# Designing a minibinder against Tautonia cytochrome c

The target is cytochrome c from Tautonia.

Target sequence: MRRSIPAATLATLALAMPLAARPRSGDDPPPIKQIMETLNKGPDSLTAAIGRNLDKSDPDWVALGEQCREYEANVEQLGRNVPPRGEPASWSRLTTAYLGNARALSAAVKAQDRQAALAAHGKIEQACARCHVNHKP

Starting binder: MSKISSSEFEELESKAQDFLERFIATDSLEELMELLDNFEELQDKYADSAEAQELLRKYMGAALPYLFKNNQ

Modelled complex:
Amino acid sequence: MRRSIPAATLATLALAMPLAARPRSGDDPPPIKQIMETLNKGPDSLTAAIGRNLDKSDPDWVALGEQCREYEANVEQLGRNVPPRGEPASWSRLTTAYLGNARALSAAVKAQDRQAALAAHGKIEQACARCHVNHKP
Amino acid sequence: MSKISSSEFEELESKAQDFLERFIATDSLEELMELLDNFEELQDKYADSAEAQELLRKYMGAALPYLFKNNQ
């Protein structure tokens, strides 16, 4: 009986060595998809959670402050990515404006200014549309 | 002017509805950007009205899902 055995080699050995030799640094931005899931996907997204909190007549400003810090950090990481399509200069402008809107929201929350926070949150949602029409495949 | 009259609010909703209808219907990047610019002007004009901002957030939220259908 003849058995064709694929080279069992060993690949196992060599591949393991390079990966084990060098841990990844934390400097690479997360992938765009992961960032977008955190920011915008579903009822547990930061955009949705911030929106629900702002819809209260008496928002939880401490929780909003934490949510906005996390939001701002994720938006900053988005700008570090390469756009999947479209012009890099457009991506840079749009992610910079998006970060500016996230910072305006943080400032409004720090001031406990619900009206300004609603306006900034609306500008954030509109900024999502701008990036999507220019850069999402 | 930090508050919005009932007649201004009705006019604003008419503009927001027109935005949504045109946003869904167009396949032009140039027209999409113009629509978003016009929407942002409304956001800025009524920045001092929580009621207006809640309305505009409603319509932008309704528009966003259509990006996935019209992104071709």

Every structure and binding outcome here comes from computational prediction, and none has been measured in the lab.

## 1. What do M33D, S49D and R57S do to the starting binder?

Prediction: Affinity is much lower, and the starting design remains the baseline.

In that design, binder R57 forms a salt bridge with target D55, hydrogen-bonds to H121 and lies against L118 and G122. Binder M33 touches target N134, while S49 only grazes Q115. Serine lacks arginine's reach and charge, a plausible cause, but the variant cannot be placed reliably on the target and any of the substitutions could contribute.

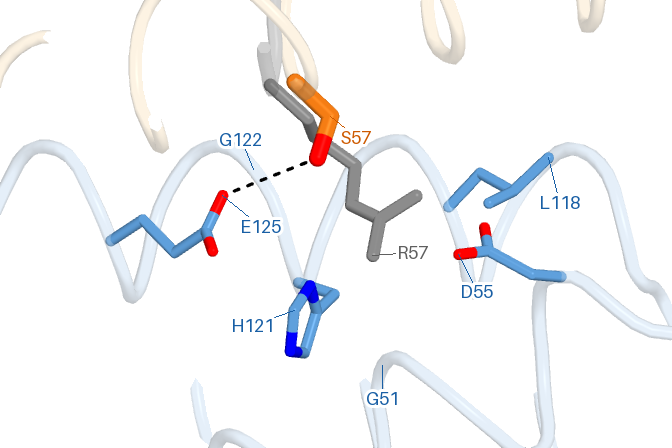
R57S near target D55, L118 and H121, with the old side chain in gray, the new one in orange and target residues in blue. Dashes in these pictures mark polar contacts in a single prediction; the text goes by what most predictions agree on, which may be fewer bonds.

## 2. How does the binder respond to D48V, Q53F and L64V?

Prediction: Affinity falls far below the baseline's.

The binder's D48 makes a backbone hydrogen bond to target Q115, its Q53 rests against target L118 and A119, and its L64 meets target A129. The variant has no dependable bound structure. Phenylalanine might crowd the interface, or the branched valines might disturb the loop and helix that carry them.

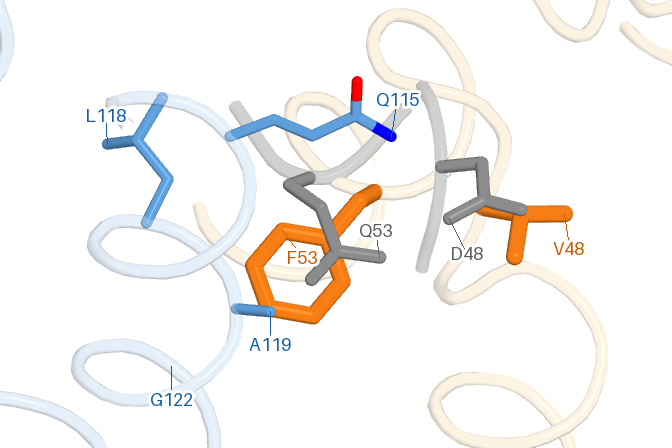
Q53F and D48V beside target Q115, L118 and A119.

## 3. What happens with E54I, F68I and N71D?

Prediction: Affinity is higher, and this variant becomes the baseline.

Binder position 54 trades a salt bridge with target R114 for a hydrophobic contact with L118. Binder I68 gives up the phenylalanine's contacts with target H132 and K136, and D71 makes no lasting contact where asparagine brushed K136 and P137. Covering the target leucine may be worth more than an exposed charge pair, although E54I is not tested alone.

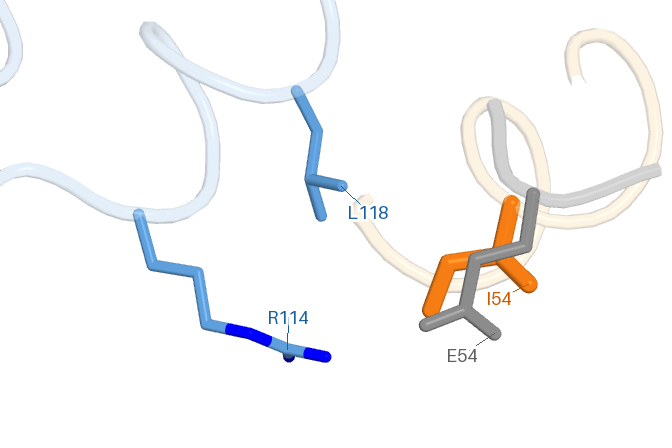
E54I with target R114 and L118.

## 4. Where do E40L, Q43L and L67F lead?

Prediction: This combination has much lower affinity.

Binder L40 still touches target K123 and Q126, but loses glutamate's salt bridges to K123 and R130 and its hydrogen bond to Q126. Binder L43 cannot make glutamine's hydrogen bond to the target G122 backbone, and L36 loses its backbone bond to target R130. Binder F67 keeps target A129, swaps V133 for H132 and adds a backbone bond to K136. The likely problem is that leucines leave a polar patch without partners.

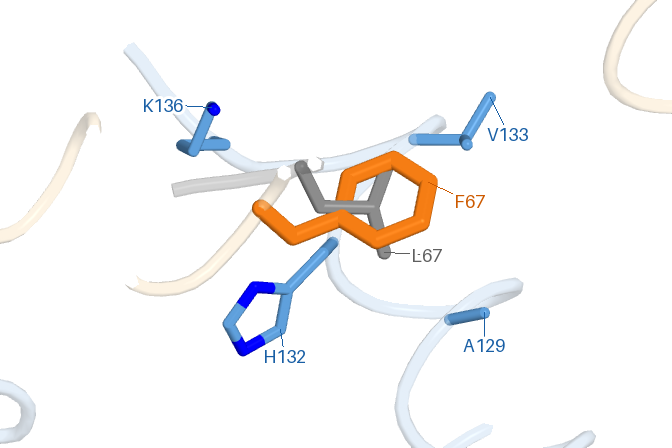
L67F near target A129, H132, V133 and K136, with the old binder overlaid on the new pose.

## 5. What is the effect of L29P and D48G?

Prediction: Affinity rises, so both substitutions join the baseline.

Binder L29 lies against target V133, which proline only skims. In the binder's loop, G48 keeps the backbone hydrogen bond to target Q115. These contacts do not explain the gain. Proline restricts a backbone and glycine frees it, so the benefit may lie in the binder's shape.

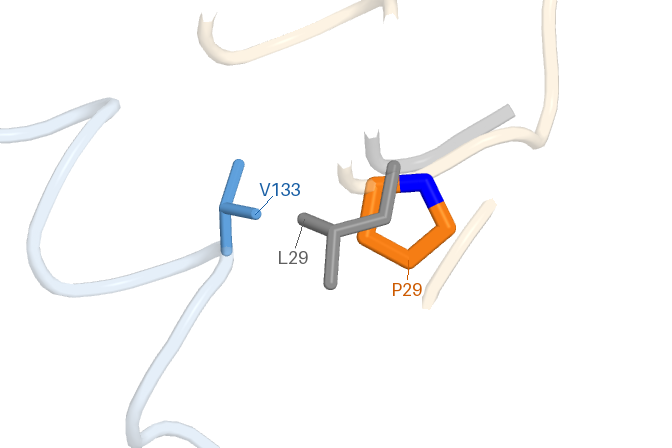
L29P next to target V133.

## 6. How do E10A, L32K and M33E change things?

Prediction: Affinity is lower than the baseline's.

Binder position 10 stays out of the interface, and K32 touches target V133 as leucine does. Binder E33 replaces methionine's packing against target R130 and V133 with a salt bridge to R130 and a hydrogen bond to N134. Elsewhere, binder L36 gains a backbone bond to target Q126 while Q43 loses its bond to that residue. Charged groups may be poor neighbors for the hydrophobic V133.

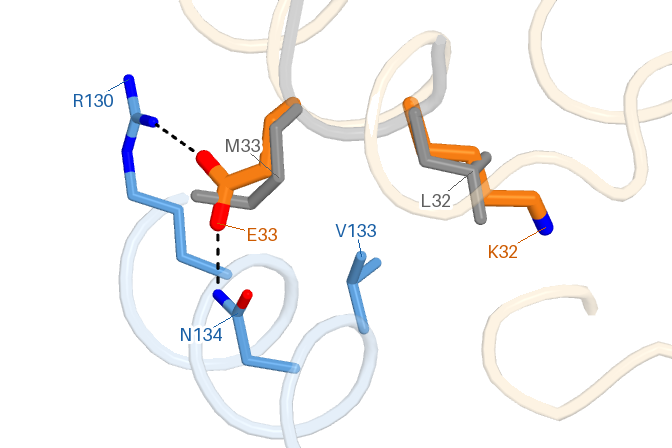
M33E and L32K around target R130, V133 and N134.

## 7. What about M33E with Q43M and Q53M?

Prediction: Here too, affinity drops.

Binder E33 again bonds to target R130 and N134 at the expense of V133. Binder M43 touches target G122 and Q126 without glutamine's hydrogen bonds to them, and M53 keeps target L118 but loses A119. The backbone bond from binder L36 shifts from target R130 to Q126. The lost bonds at position 43 and the lost packing at 33 are both plausible costs.

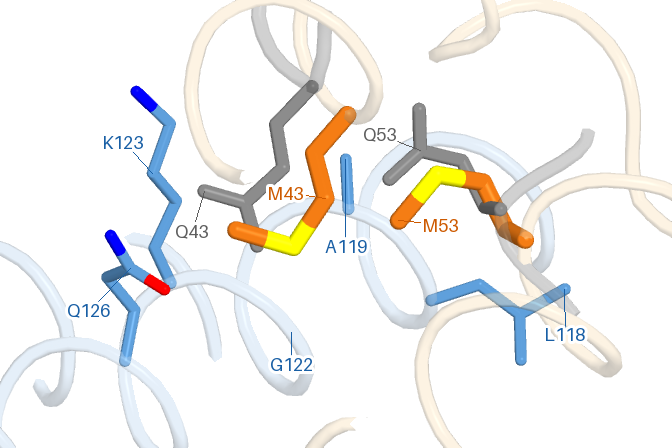
Q43M and Q53M near target L118, A119, G122 and Q126.

## 8. What comes of A16S, A50N and N70H?

Prediction: The variant has higher affinity and takes over as the baseline.

Binder A50 sits at the very edge of contact with target R114, Q115 and L118. Asparagine reaches further and settles against Q115 and L118, while binder Q53 lets go of L118. Binder positions 16 and 70 have no persistent target contact before or after. A better fit at 50 is the visible explanation, though the other substitutions could act through the fold.

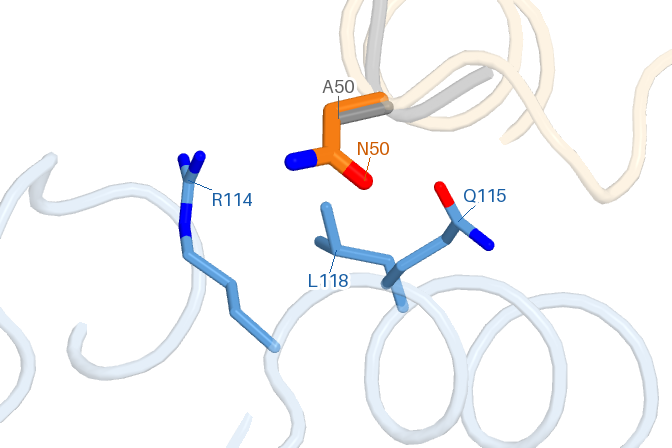
A50N beside target R114, Q115 and L118.

## 9. How do L32K and M33E fare as a pair?

Prediction: Affinity is lower than in the updated baseline.

The pattern of variant 6 returns without E10A. Binder K32 stays against target V133, E33 leaves V133 and bonds to R130 and N134, and binder Q43 loses its hydrogen bond to target Q126. The pair is enough to cause a decline, which suggests that a new salt bridge does not make up for hydrophobic cover here.

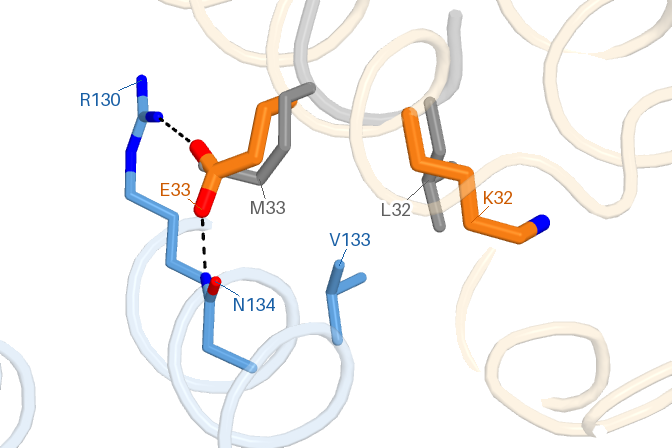
The M33E and L32K pair with target R130, V133 and N134.

## 10. What do F9M and L42I do?

Prediction: Affinity is about the same, and the baseline stays.

Neither binder position holds a contact with the target, before or after. Both substitutions exchange one hydrophobic side chain for another, which the fold appears to tolerate.

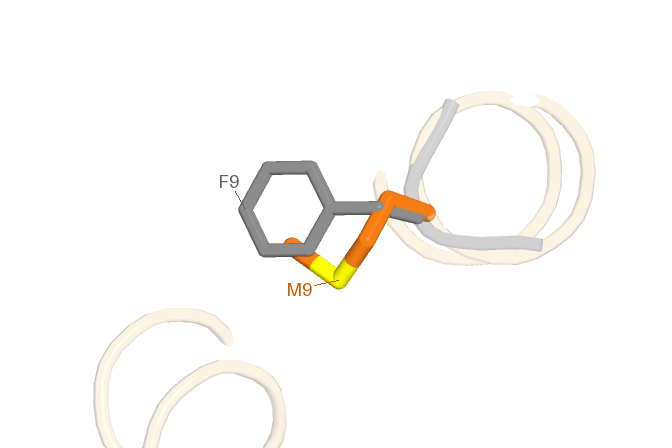
F9M, with no target residue near enough to show.

## 11. What happens with A47V, Q53R and M60F?

Prediction: A large loss of affinity follows.

In the baseline, binder A47 grazes target Q115, Q53 touches target A119, and M60 lies along target E125 and Q126. Each replacement is bulkier, and arginine adds positive charge near a target helix that carries R114 and K123. Crowding or repulsion could be responsible, but the modelled complex is too uncertain to tell.

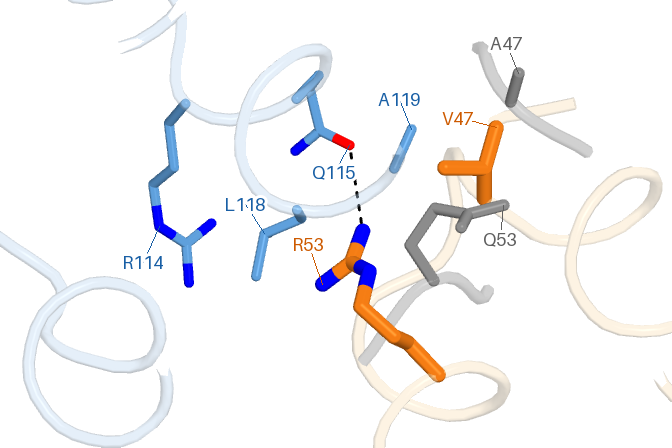
Q53R and A47V near target R114, Q115, L118 and A119.

## 12. How does the binder take N50D, R57Y and D71Q?

Prediction: Affinity is far lower, with no trustworthy binding arrangement.

By now, binder D71 forms a salt bridge with target K136, and R57 also hydrogen-bonds to the target G51 backbone. Glutamine removes the charge that pairs with K136, and tyrosine removes the one that pairs with target D55. Binder N50D puts a charge where asparagine meets target Q115 and L118. Any of these could matter.

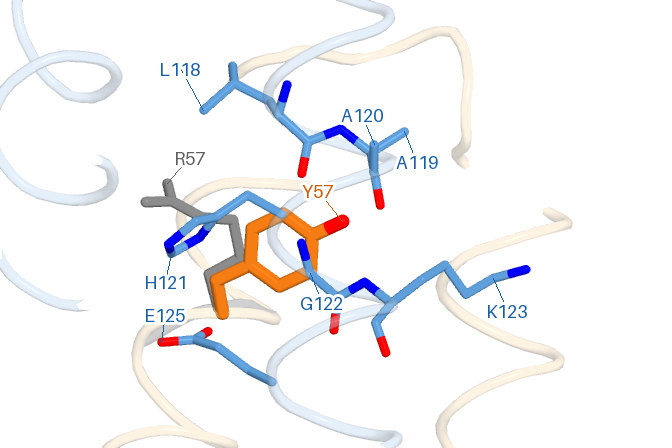
R57Y near target L118, H121 and G122, with the variant overlaid on the earlier design's pose.

## 13. What is the result of F23M, L36F and R57A?

Prediction: Affinity drops steeply.

Binder F23 and L36 both meet target A129, and L36 also contacts R130. Phenylalanine may be too large for position 36, while alanine at 57 can make none of arginine's side-chain bonds to target G51, D55 and H121. The variant has no well-defined placement, so these remain inferences.

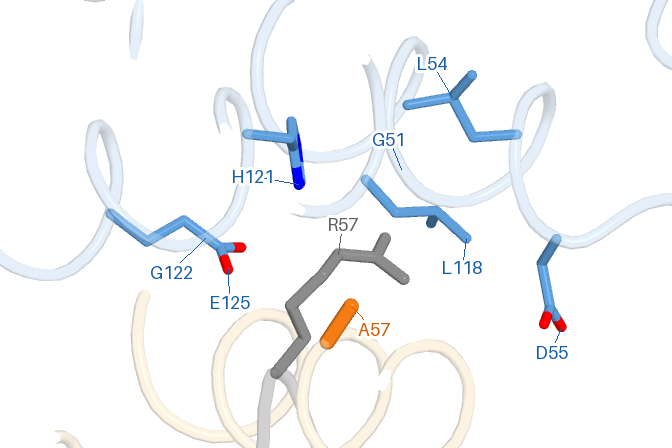
R57A with target G51, D55, L118 and H121.

## 14. What follows from D37E, E40D and R57F?

Prediction: The variant falls well short of the baseline in affinity.

Binder D37 pairs with target R130, and E40 with K123 and R130. The substitutions keep these charges but change their reach. Phenylalanine at binder position 57 offers bulk with nothing to bond to target D55 or H121. With no credible complex to inspect, the acid swaps cannot be judged apart from the loss of arginine.

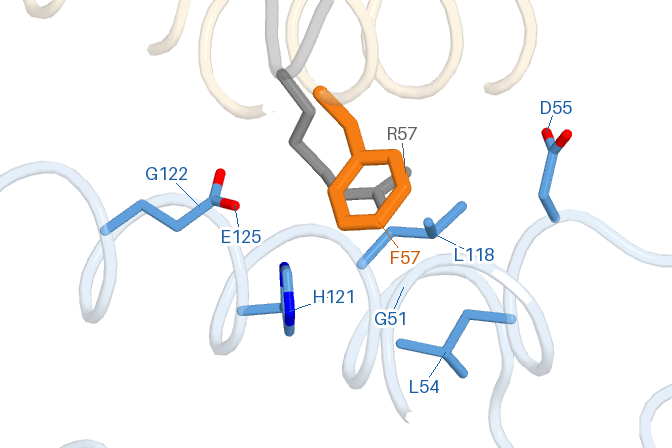
R57F with target G51, D55, L118 and H121.

## 15. How do L36Y, E40H and Q43L play out?

Prediction: Affinity is much lower, and the binding mode becomes uncertain.

All of these sit on the binder's second helix. Tyrosine adds bulk where L36 meets target A129 and R130, histidine removes the negative charge facing target K123 and R130, and leucine cannot hydrogen-bond to target G122 or Q126. Binder R57 is retained, so it is apparently not enough by itself.

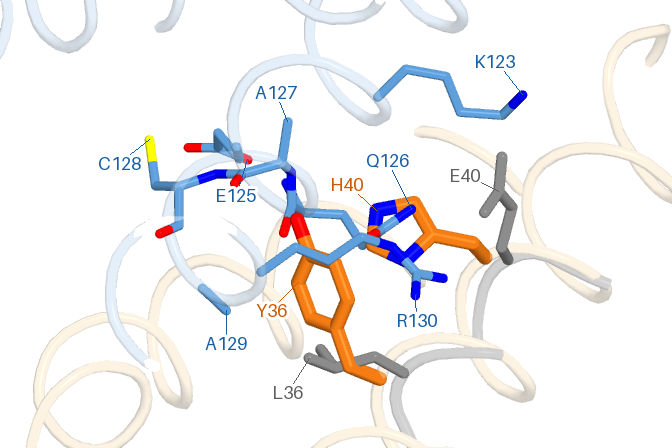
E40H and L36Y near target K123, Q126, A129 and R130, with the variant superposed on the earlier design's pose.

## 16. What do I4V and S6K do?

Prediction: Affinity is essentially unchanged, so the baseline is kept.

Both positions lie near the binder's N terminus, and neither engages the target in either design. Even the added charge seems to matter little there.

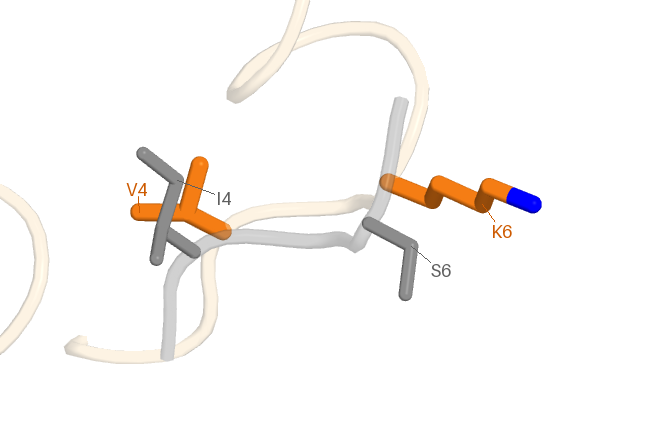
I4V and S6K, with no target residue within drawing range.

## 17. What happens with L32V, D37E and E40T?

Prediction: Affinity declines sharply.

Binder V32 keeps the contact with target V133, but E37 barely reaches R130 and the salt bridge is gone. Binder T40 hydrogen-bonds to target Q126 and R130, yet cannot form glutamate's salt bridges with K123 and R130. Binder L36 also loses its backbone bond to target R130. This basic patch seems to need acids in the right geometry.

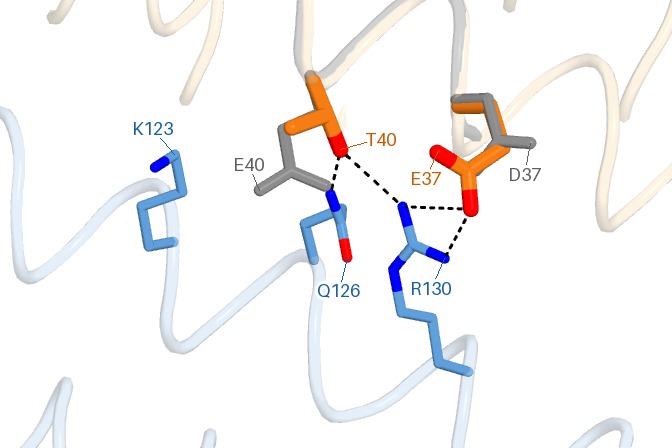
E40T and D37E facing target K123, Q126 and R130.

## 18. Where do I24T, N50F and M60I take the design?

Prediction: Affinity ends up lower.

Binder F50 adds target R114 to its contacts with Q115 and L118, I60 keeps target E125 and Q126, and position 24 stays off the target. Binder G48 gains a backbone bond to target Q115, and L64 gains a contact with C128. However, binder E40 loses its bond to target Q126, I54 leaves L118, and R57 loses its bond to G51. The new side chains may be nudging their neighbors out of place.

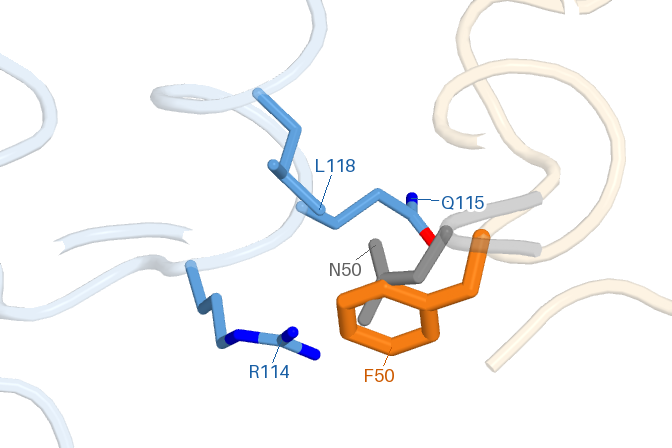
N50F beside target R114, Q115 and L118.

## 19. What is the effect of F23V and R57K?

Prediction: Affinity is much lower than the baseline's.

Binder K57 retains contact with target L118 and G122 and a hydrogen bond to H121, but loses the bonds to D55 and G51. Binder V23 no longer reaches target A129. Binder M33 picks up target N134, and I68 replaces L67 against target H132. Arginine's broad guanidinium group probably links partners that lysine cannot span, although F23V may share the blame.

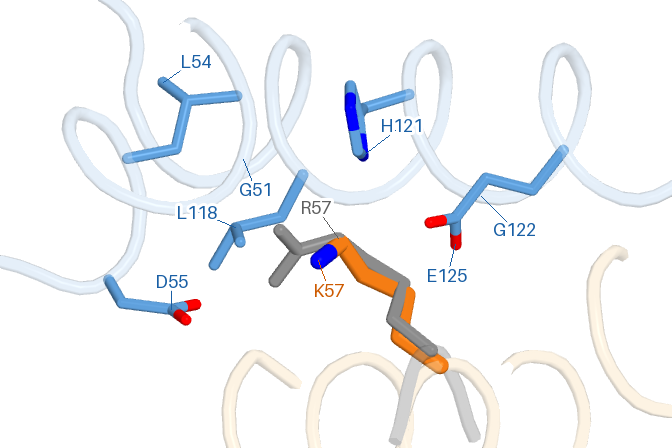
R57K with target G51, D55, L118 and H121.

## The final design

Variant 8 is the best overall, with much higher predicted affinity than the start and a confidently modelled interface. It carries A16S, L29P, D48G, A50N, E54I, F68I, N70H and N71D.

Final binder: MSKISSSEFEELESKSQDFLERFIATDSPEELMELLDNFEELQDKYAGSNEAQILLRKYMGAALPYLIKHDQ

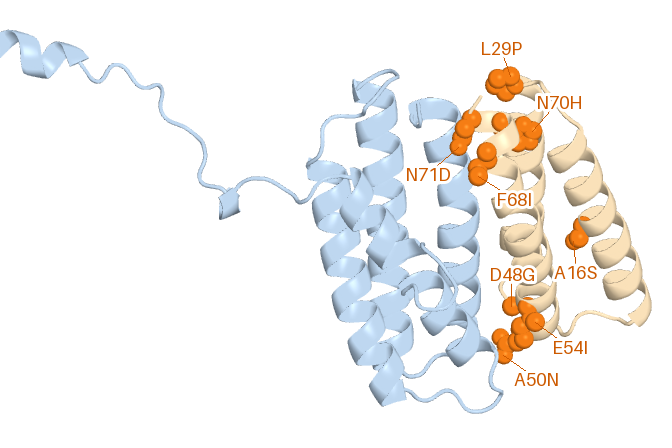
The final complex, with the target in pale blue, the binder in pale orange and side chains that differ from the start as orange spheres.

## What this target wants

The predictions favor arginine at binder position 57, linking target G51, D55 and H121. They also favor binder D37, E40 and D44 facing target K123 and R130, with Q43 hydrogen-bonding to G122 and Q126. Every variant that replaces R57, E40 or Q43 has lower predicted affinity, though each carries other substitutions too.

Around this polar center, the preferred design uses hydrophobic side chains: binder L32 and M33 at target V133, F23, L36 and L67 at A129, M60 and L64 at E125, and I54 at L118. At the edges, binder N50 fits against target Q115 and L118, and D71 pairs with target K136.

The predictions argue against charged residues at binder positions 32 and 33 together, against changing the length or charge of the acids at 37 and 40, and against combinations that put aromatic rings at 36, 50, 53 or 60.